The starting design was a 63-residue minibinder, two helices joined by a loop, set against a predicted flavodoxin from Methanocella. It lay mostly across the target's loops, with the first helix supplying most of the contacts.

Target: MAHVLYYSMTGNTKKIAAAIAEELGAGAVSVKALARVPEEGLLFMGTGSYGDKPGEEMMKFIENNTFTGRKIALFGTSGSGQGKEVQVMAEALKRKGAIIIGSYYCKGKAFVVVNIGRPCKDDITAVRLFAREMAKLG

Starting binder: MSEDEKEMEKLYKELKEMLMEFKMFFKNKDTPSWSKEDREMIKIGMIAFIMKLKKFKKLKKKQ

All structures and outcomes here are computed predictions, untested by experiment.

The binder's Met18, Glu21, Phe22, Met41 and Ile42 gathered around the target's Phe111, with Glu21 hydrogen-bonding to its backbone. Further along, binder residues 24 to 29 met the target's Tyr50 to Glu56 stretch. Each variant was compared with the baseline, meaning the best design up to that point.

Carrying F22V, the binder was predicted to interact far more weakly than the starting design. Val22 still touched the target's Phe111, but the binder's Glu21 lost the target's Met9 and its Met24 lost Tyr50. A short, branched side chain probably could not fill the space of a ring, letting the first helix settle differently.

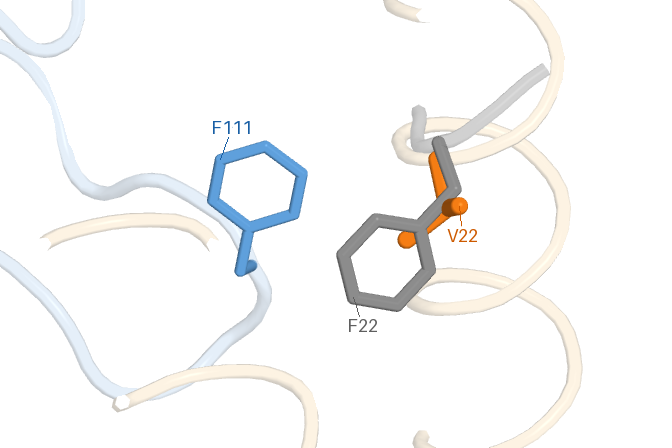
F22V beside the target's Phe111, with the old side chain gray, the new one orange and target residues blue. Each close-up shows one of several predicted models, with close polar atoms joined by dashes; some don't hold up in repeat predictions, and the text doesn't count them.

The combination E21D, F25L and I42E seemed, in the model, to hurt binding badly. No reliable bound arrangement emerged. Aspartate shortened the side chain that had reached the target's Phe111 backbone, leucine replaced the ring against Gly51, and glutamate put a charge beside the Phe111 ring. Any of these could have contributed.

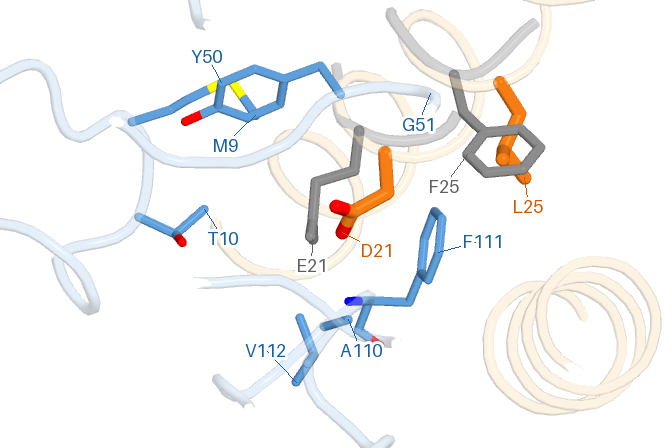
E21D and F25L laid onto the earlier design's pose, near target residues including Met9, Gly51 and Phe111.

K10E, E14D and M24L together left the design a stronger predicted binder, and it became the baseline. Binder position 10 had no stable contact before or after, and Asp14 kept the contact with the target's Val112. Leu24 retained the target's Tyr50 and added Met9, which the binder's Glu21 gave up. Leucine bridging these hydrophobic side chains is a plausible explanation, though it was never tested alone.

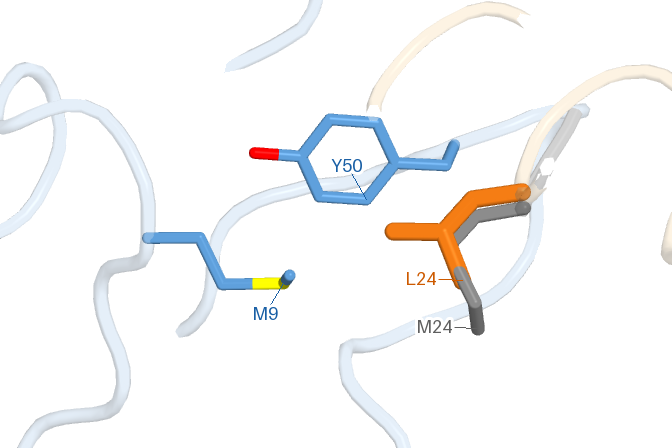
M24L with the target's Met9 and Tyr50.

When introduced into this baseline, F22P, L24F and F25Y severely impaired predicted binding. The model could not place the binder with confidence. Proline removed a ring from the target's Phe111 and probably disturbed the first helix, since it lacks a backbone NH. The other replacements added bulk near the target's Met9, Tyr50 and Gly51, so the cause remained open.

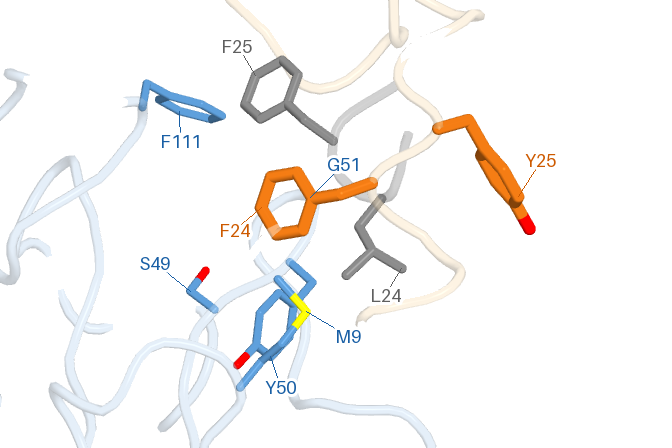
L24F and F25Y with target residues including Met9, Tyr50 and Gly51.

From what the model said, E17F, L24Y and F25K likely diminished binding a great deal. There was no dependable pose to inspect. Rings replaced the glutamate beside the target's Thr10 and Val112 and the leucine beside Met9 and Tyr50, while a charge replaced the ring against Gly51. Crowding or burial of that charge might have been responsible.

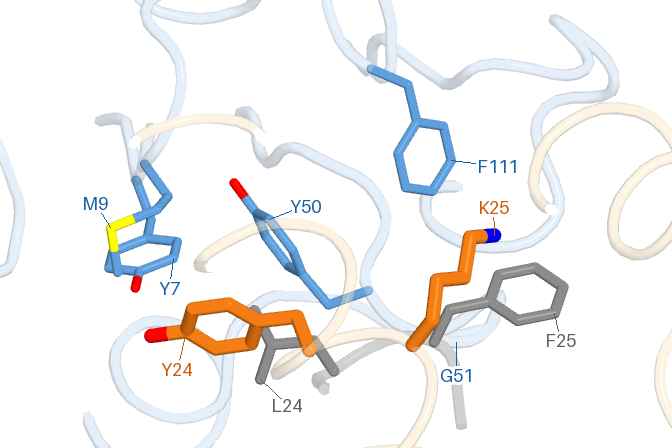
L24Y and F25K with target residues including Met9, Tyr50 and Gly51.

With K29H, the modelled interaction was much weaker than the baseline's. Lys29, in the binder's loop, had lain against the target's Gly51 and formed a salt bridge with Asp52, despite the like charge of Lys84 nearby. Histidine, shorter and mostly neutral, made no lasting contact. The binder's Asn28 also lost its bond to the target's Tyr50 backbone, suggesting that the lysine anchored this whole end.

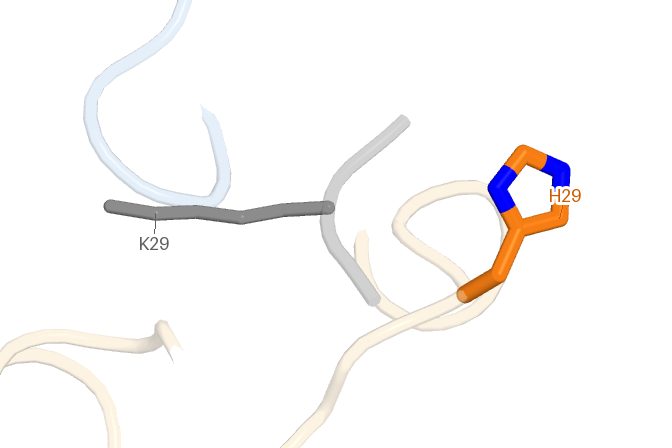
K29H, with the old binder laid onto the new pose and no target residue close enough to draw.

E17N, M41Y and K52L appeared very damaging to predicted binding. The complex had no trustworthy arrangement. In the baseline, Glu17 had met the target's Thr10 and Val112, Met41 had fitted among Gly79, Phe111 and Val114, and the binder's Lys52 had only grazed Val112 and Val113. A rigid tyrosine may not fit where flexible methionine did, but its effect was not isolated.

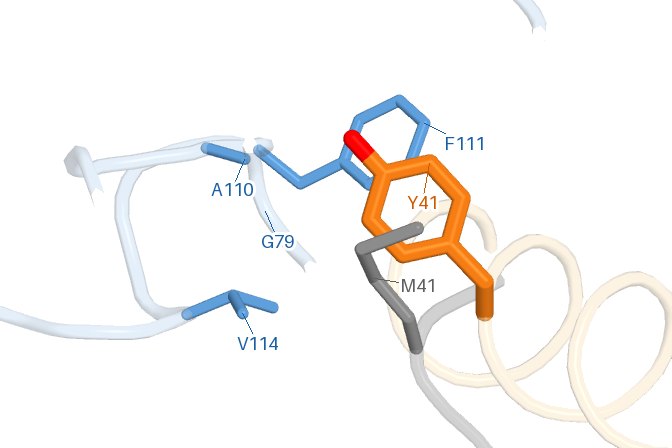
M41Y with the target's Gly79, Ala110, Phe111 and Val114.

F25N, N28R and I44M made for a much weaker binder in the prediction. Asn25 hydrogen-bonded to the target's Gly51 backbone, and Met44 kept the contact with Val114. Arg28 preserved the bond to the target's Tyr50 backbone, added one to Pro54 and formed a salt bridge with Glu56. However, the binder's Lys29 no longer nestled against Gly51 and Asp52, and its Glu17 lost Thr10. The new polar bonds apparently did not make up for the lost packing.

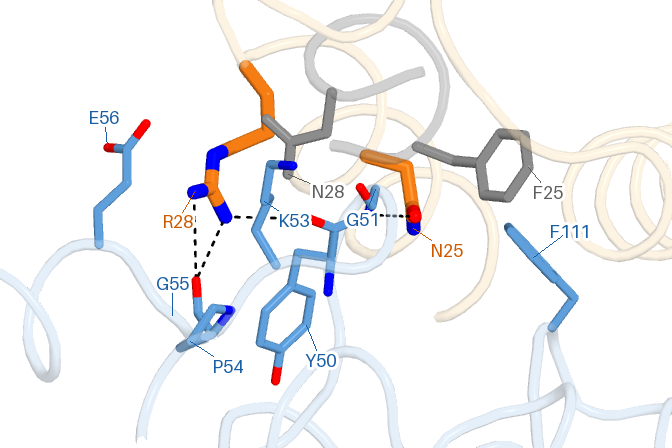
N28R and F25N with target residues including Tyr50, Gly51, Pro54 and Glu56.

Introduced alone, N28L sharply reduced predicted binding. Leucine touched the target's Tyr50 and Gly51, but lost Lys53 and could not reproduce asparagine's hydrogen bond to the Tyr50 backbone. The binder's Phe25 and Met41 gained contacts, while Lys29 and Glu17 lost the same ones as in the previous variant. Asparagine probably combined the right polarity with a size that kept its neighbour seated.

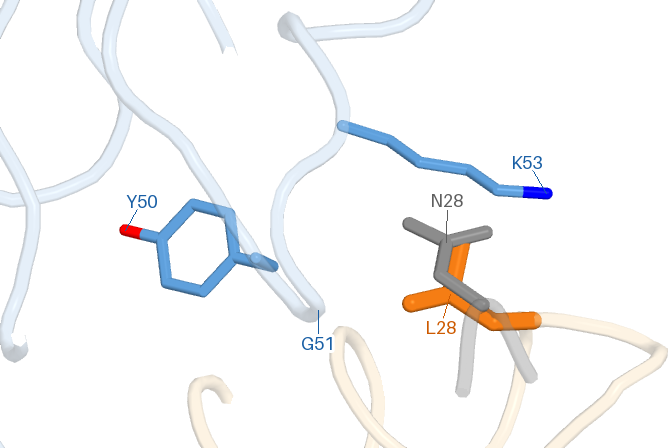
N28L with the target's Tyr50, Gly51 and Lys53.

According to the model, E21D, F22Y and I42T likely weakened binding greatly. No convincing pose was found. All three positions had contacted the target's Phe111, and the replacements shortened the backbone-binding side chain while bringing hydroxyl groups into a hydrophobic cluster. Their separate effects could not be distinguished.

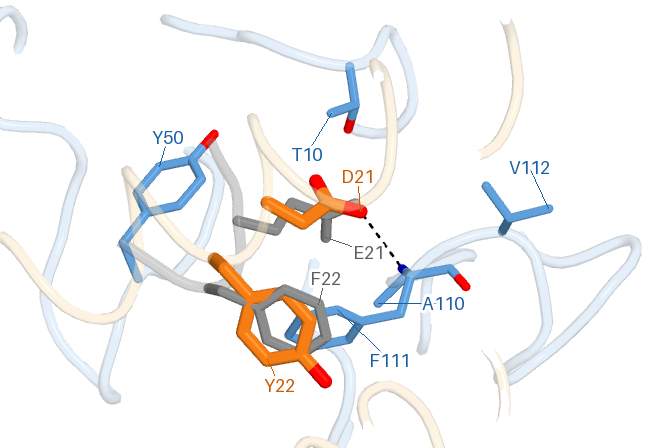
E21D and F22Y with target residues including Thr10, Phe111 and Val112.

Carrying M18I, the binder had a predicted interaction that roughly matched the baseline's. Isoleucine touched the target's Phe111 and Val112 just as methionine had, so either hydrophobic shape seemed adequate. The baseline kept Met18.

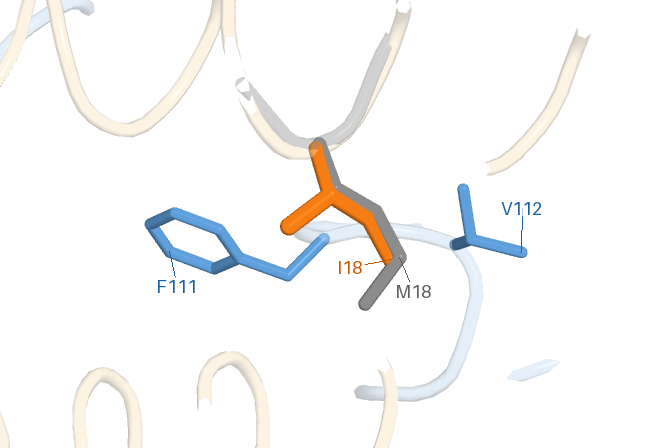
M18I with the target's Phe111 and Val112.

G45A seemed to help binding in the model and was carried forward. Glycine, in the second helix, had hardly reached the target's Phe111, whereas alanine's methyl group rested against it. The binder's Phe25 also gained Phe111, and its Asp38 no longer sat near the target's like-charged Asp52, although Glu21 lost Thr10 and Ala110. Alanine probably filled a small gap and may also have steadied the helix.

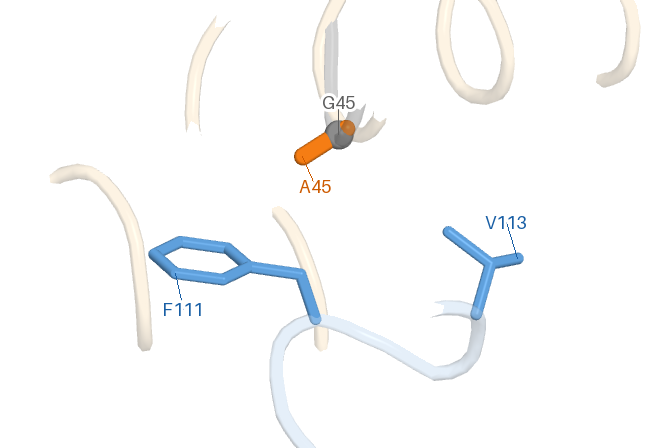
G45A with the target's Phe111 and Val113.

M18I, tried on this new baseline, left the design an about equally good predicted binder. Contacts with the target's Phe111 and Val112 were again preserved. The binder's Asp38 returned to the vicinity of the target's Asp52 at no evident cost, and Met18 stayed.

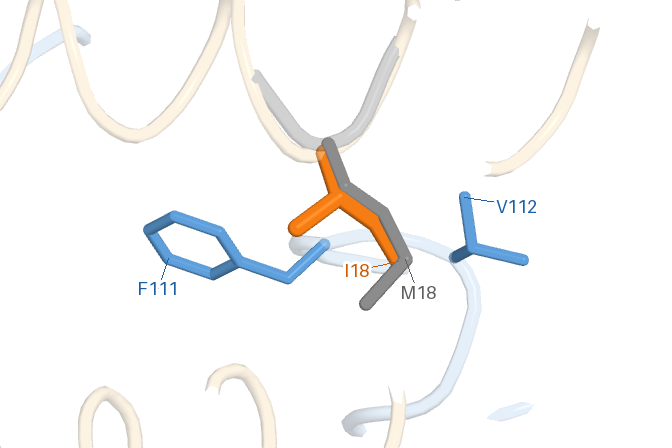
M18I in the Ala45 background, with the target's Phe111 and Val112.

When introduced together, M18E, E21D and L24R greatly impaired modelled binding. The binder's position became uncertain. Charges replaced hydrophobic side chains at the target's Phe111 and Val112 and at Met9 and Tyr50, where shedding their water would probably be costly. The shorter Asp21 may also have fallen short of the Phe111 backbone.

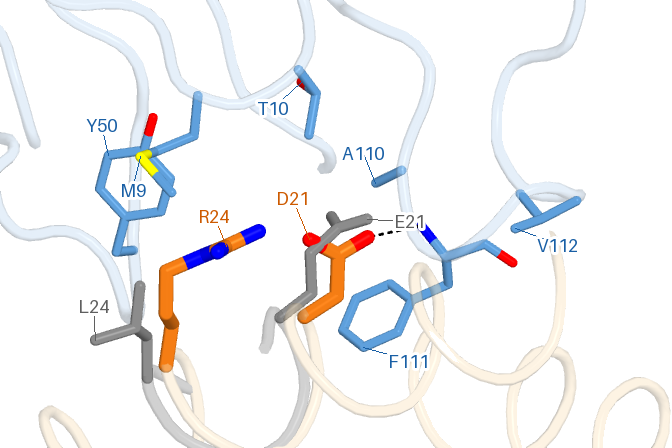
E21D and L24R with target residues including Met9, Tyr50 and Phe111.

The model indicated that D30P likely enhanced binding, and it joined the baseline. Neither aspartate nor proline had a stable target contact, so contacts did not explain the gain. Proline restricts the backbone and might have held the binder's loop in a useful shape just after Lys29.

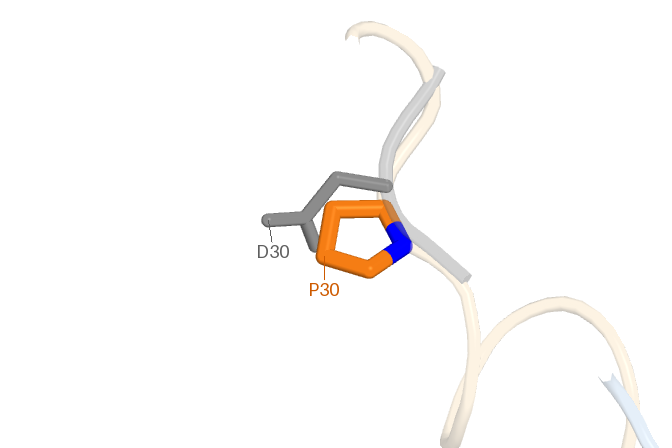
D30P, with no target residue close enough to draw.

With F25Y, N28T and A45V, the predicted interaction was far weaker than the baseline's. Tyr25 kept the target's Gly51 and Phe111, and Val45 still touched Phe111. Thr28 hydrogen-bonded to the target's Tyr50 and Gly51 backbones but lost Lys53. Elsewhere, the binder's Met18 lost Phe111, Glu21 lost Met9 and Met41 lost Val114. Extra bulk at 25 or 45 may have pushed the helices off their seat, though threonine could also have contributed.

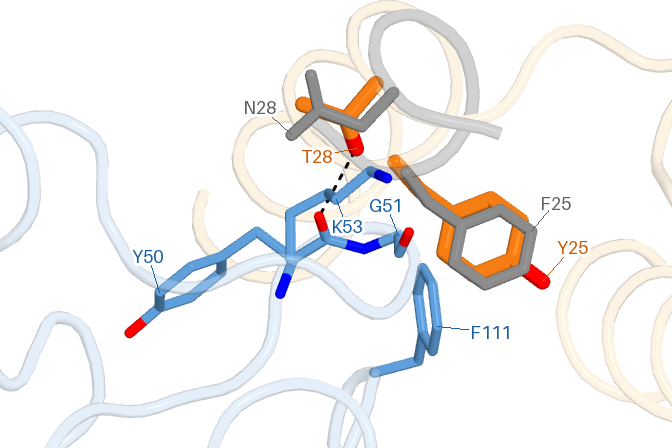
N28T and F25Y with the target's Tyr50, Gly51, Lys53 and Phe111.

D14E, M18I and T31E together seemed to matter little for predicted binding and were not kept. Glu14 and Ile18 preserved the existing contacts with the target's Val112 and Phe111, and binder position 31 still had no lasting partner. The binder's Glu37 picked up the target's Ser80 without apparent benefit.

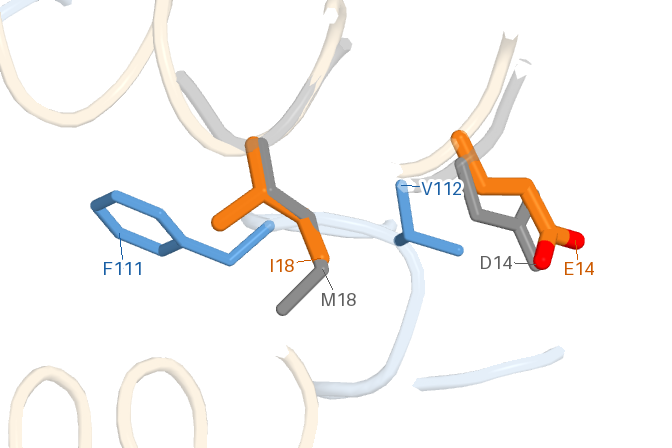
M18I and D14E with the target's Phe111 and Val112.

The best design overall carried K10E, E14D, M24L, D30P and G45A. It had a confidently modelled interface and was predicted to bind far better than the start.

Final binder: MSEDEKEMEELYKDLKEMLMEFKLFFKNKPTPSWSKEDREMIKIAMIAFIMKLKKFKKLKKKQ

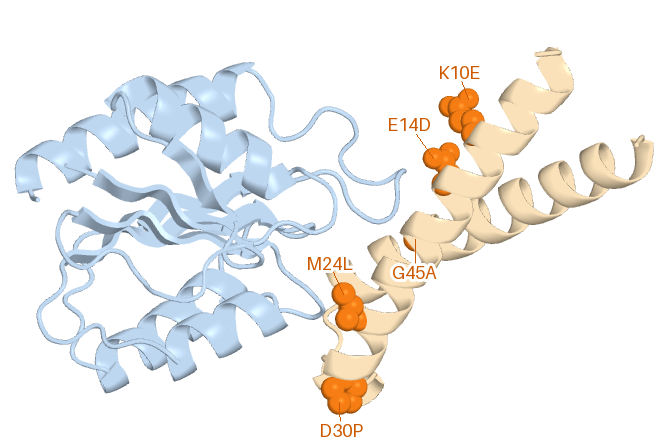
The final complex, with the target pale blue, the binder pale orange and side chains that differ from the start as orange spheres.

For this target, the predictions favor a close hydrophobic fit around its Phe111 and the neighbouring valines. On the binder, that means phenylalanine at 22, alanine at 45 and methionine or isoleucine at 18. The best design also kept Phe25, Met41 and Ile42, and used Leu24 against the target's Met9 and Tyr50, although these were only varied in combinations.

Around that core, the predictions favor specific polar side chains on the binder: Asn28 for the target's Tyr50 backbone, Lys29 for Asp52 and Glu21 for the Phe111 backbone. Every variant with Asp21 lost its pose, though always alongside other replacements. Proline suited loop position 30, and either acidic residue appeared acceptable at 14.

The predictions argue against shrinking the binder's Phe22 or replacing its Asn28 or Lys29. More tentatively, they discourage charges at hydrophobic contacts, proline within the first helix and extra bulk at 24, 25, 41 or 45. New hydrogen bonds or salt bridges were no assurance of better predicted binding when existing packing was lost.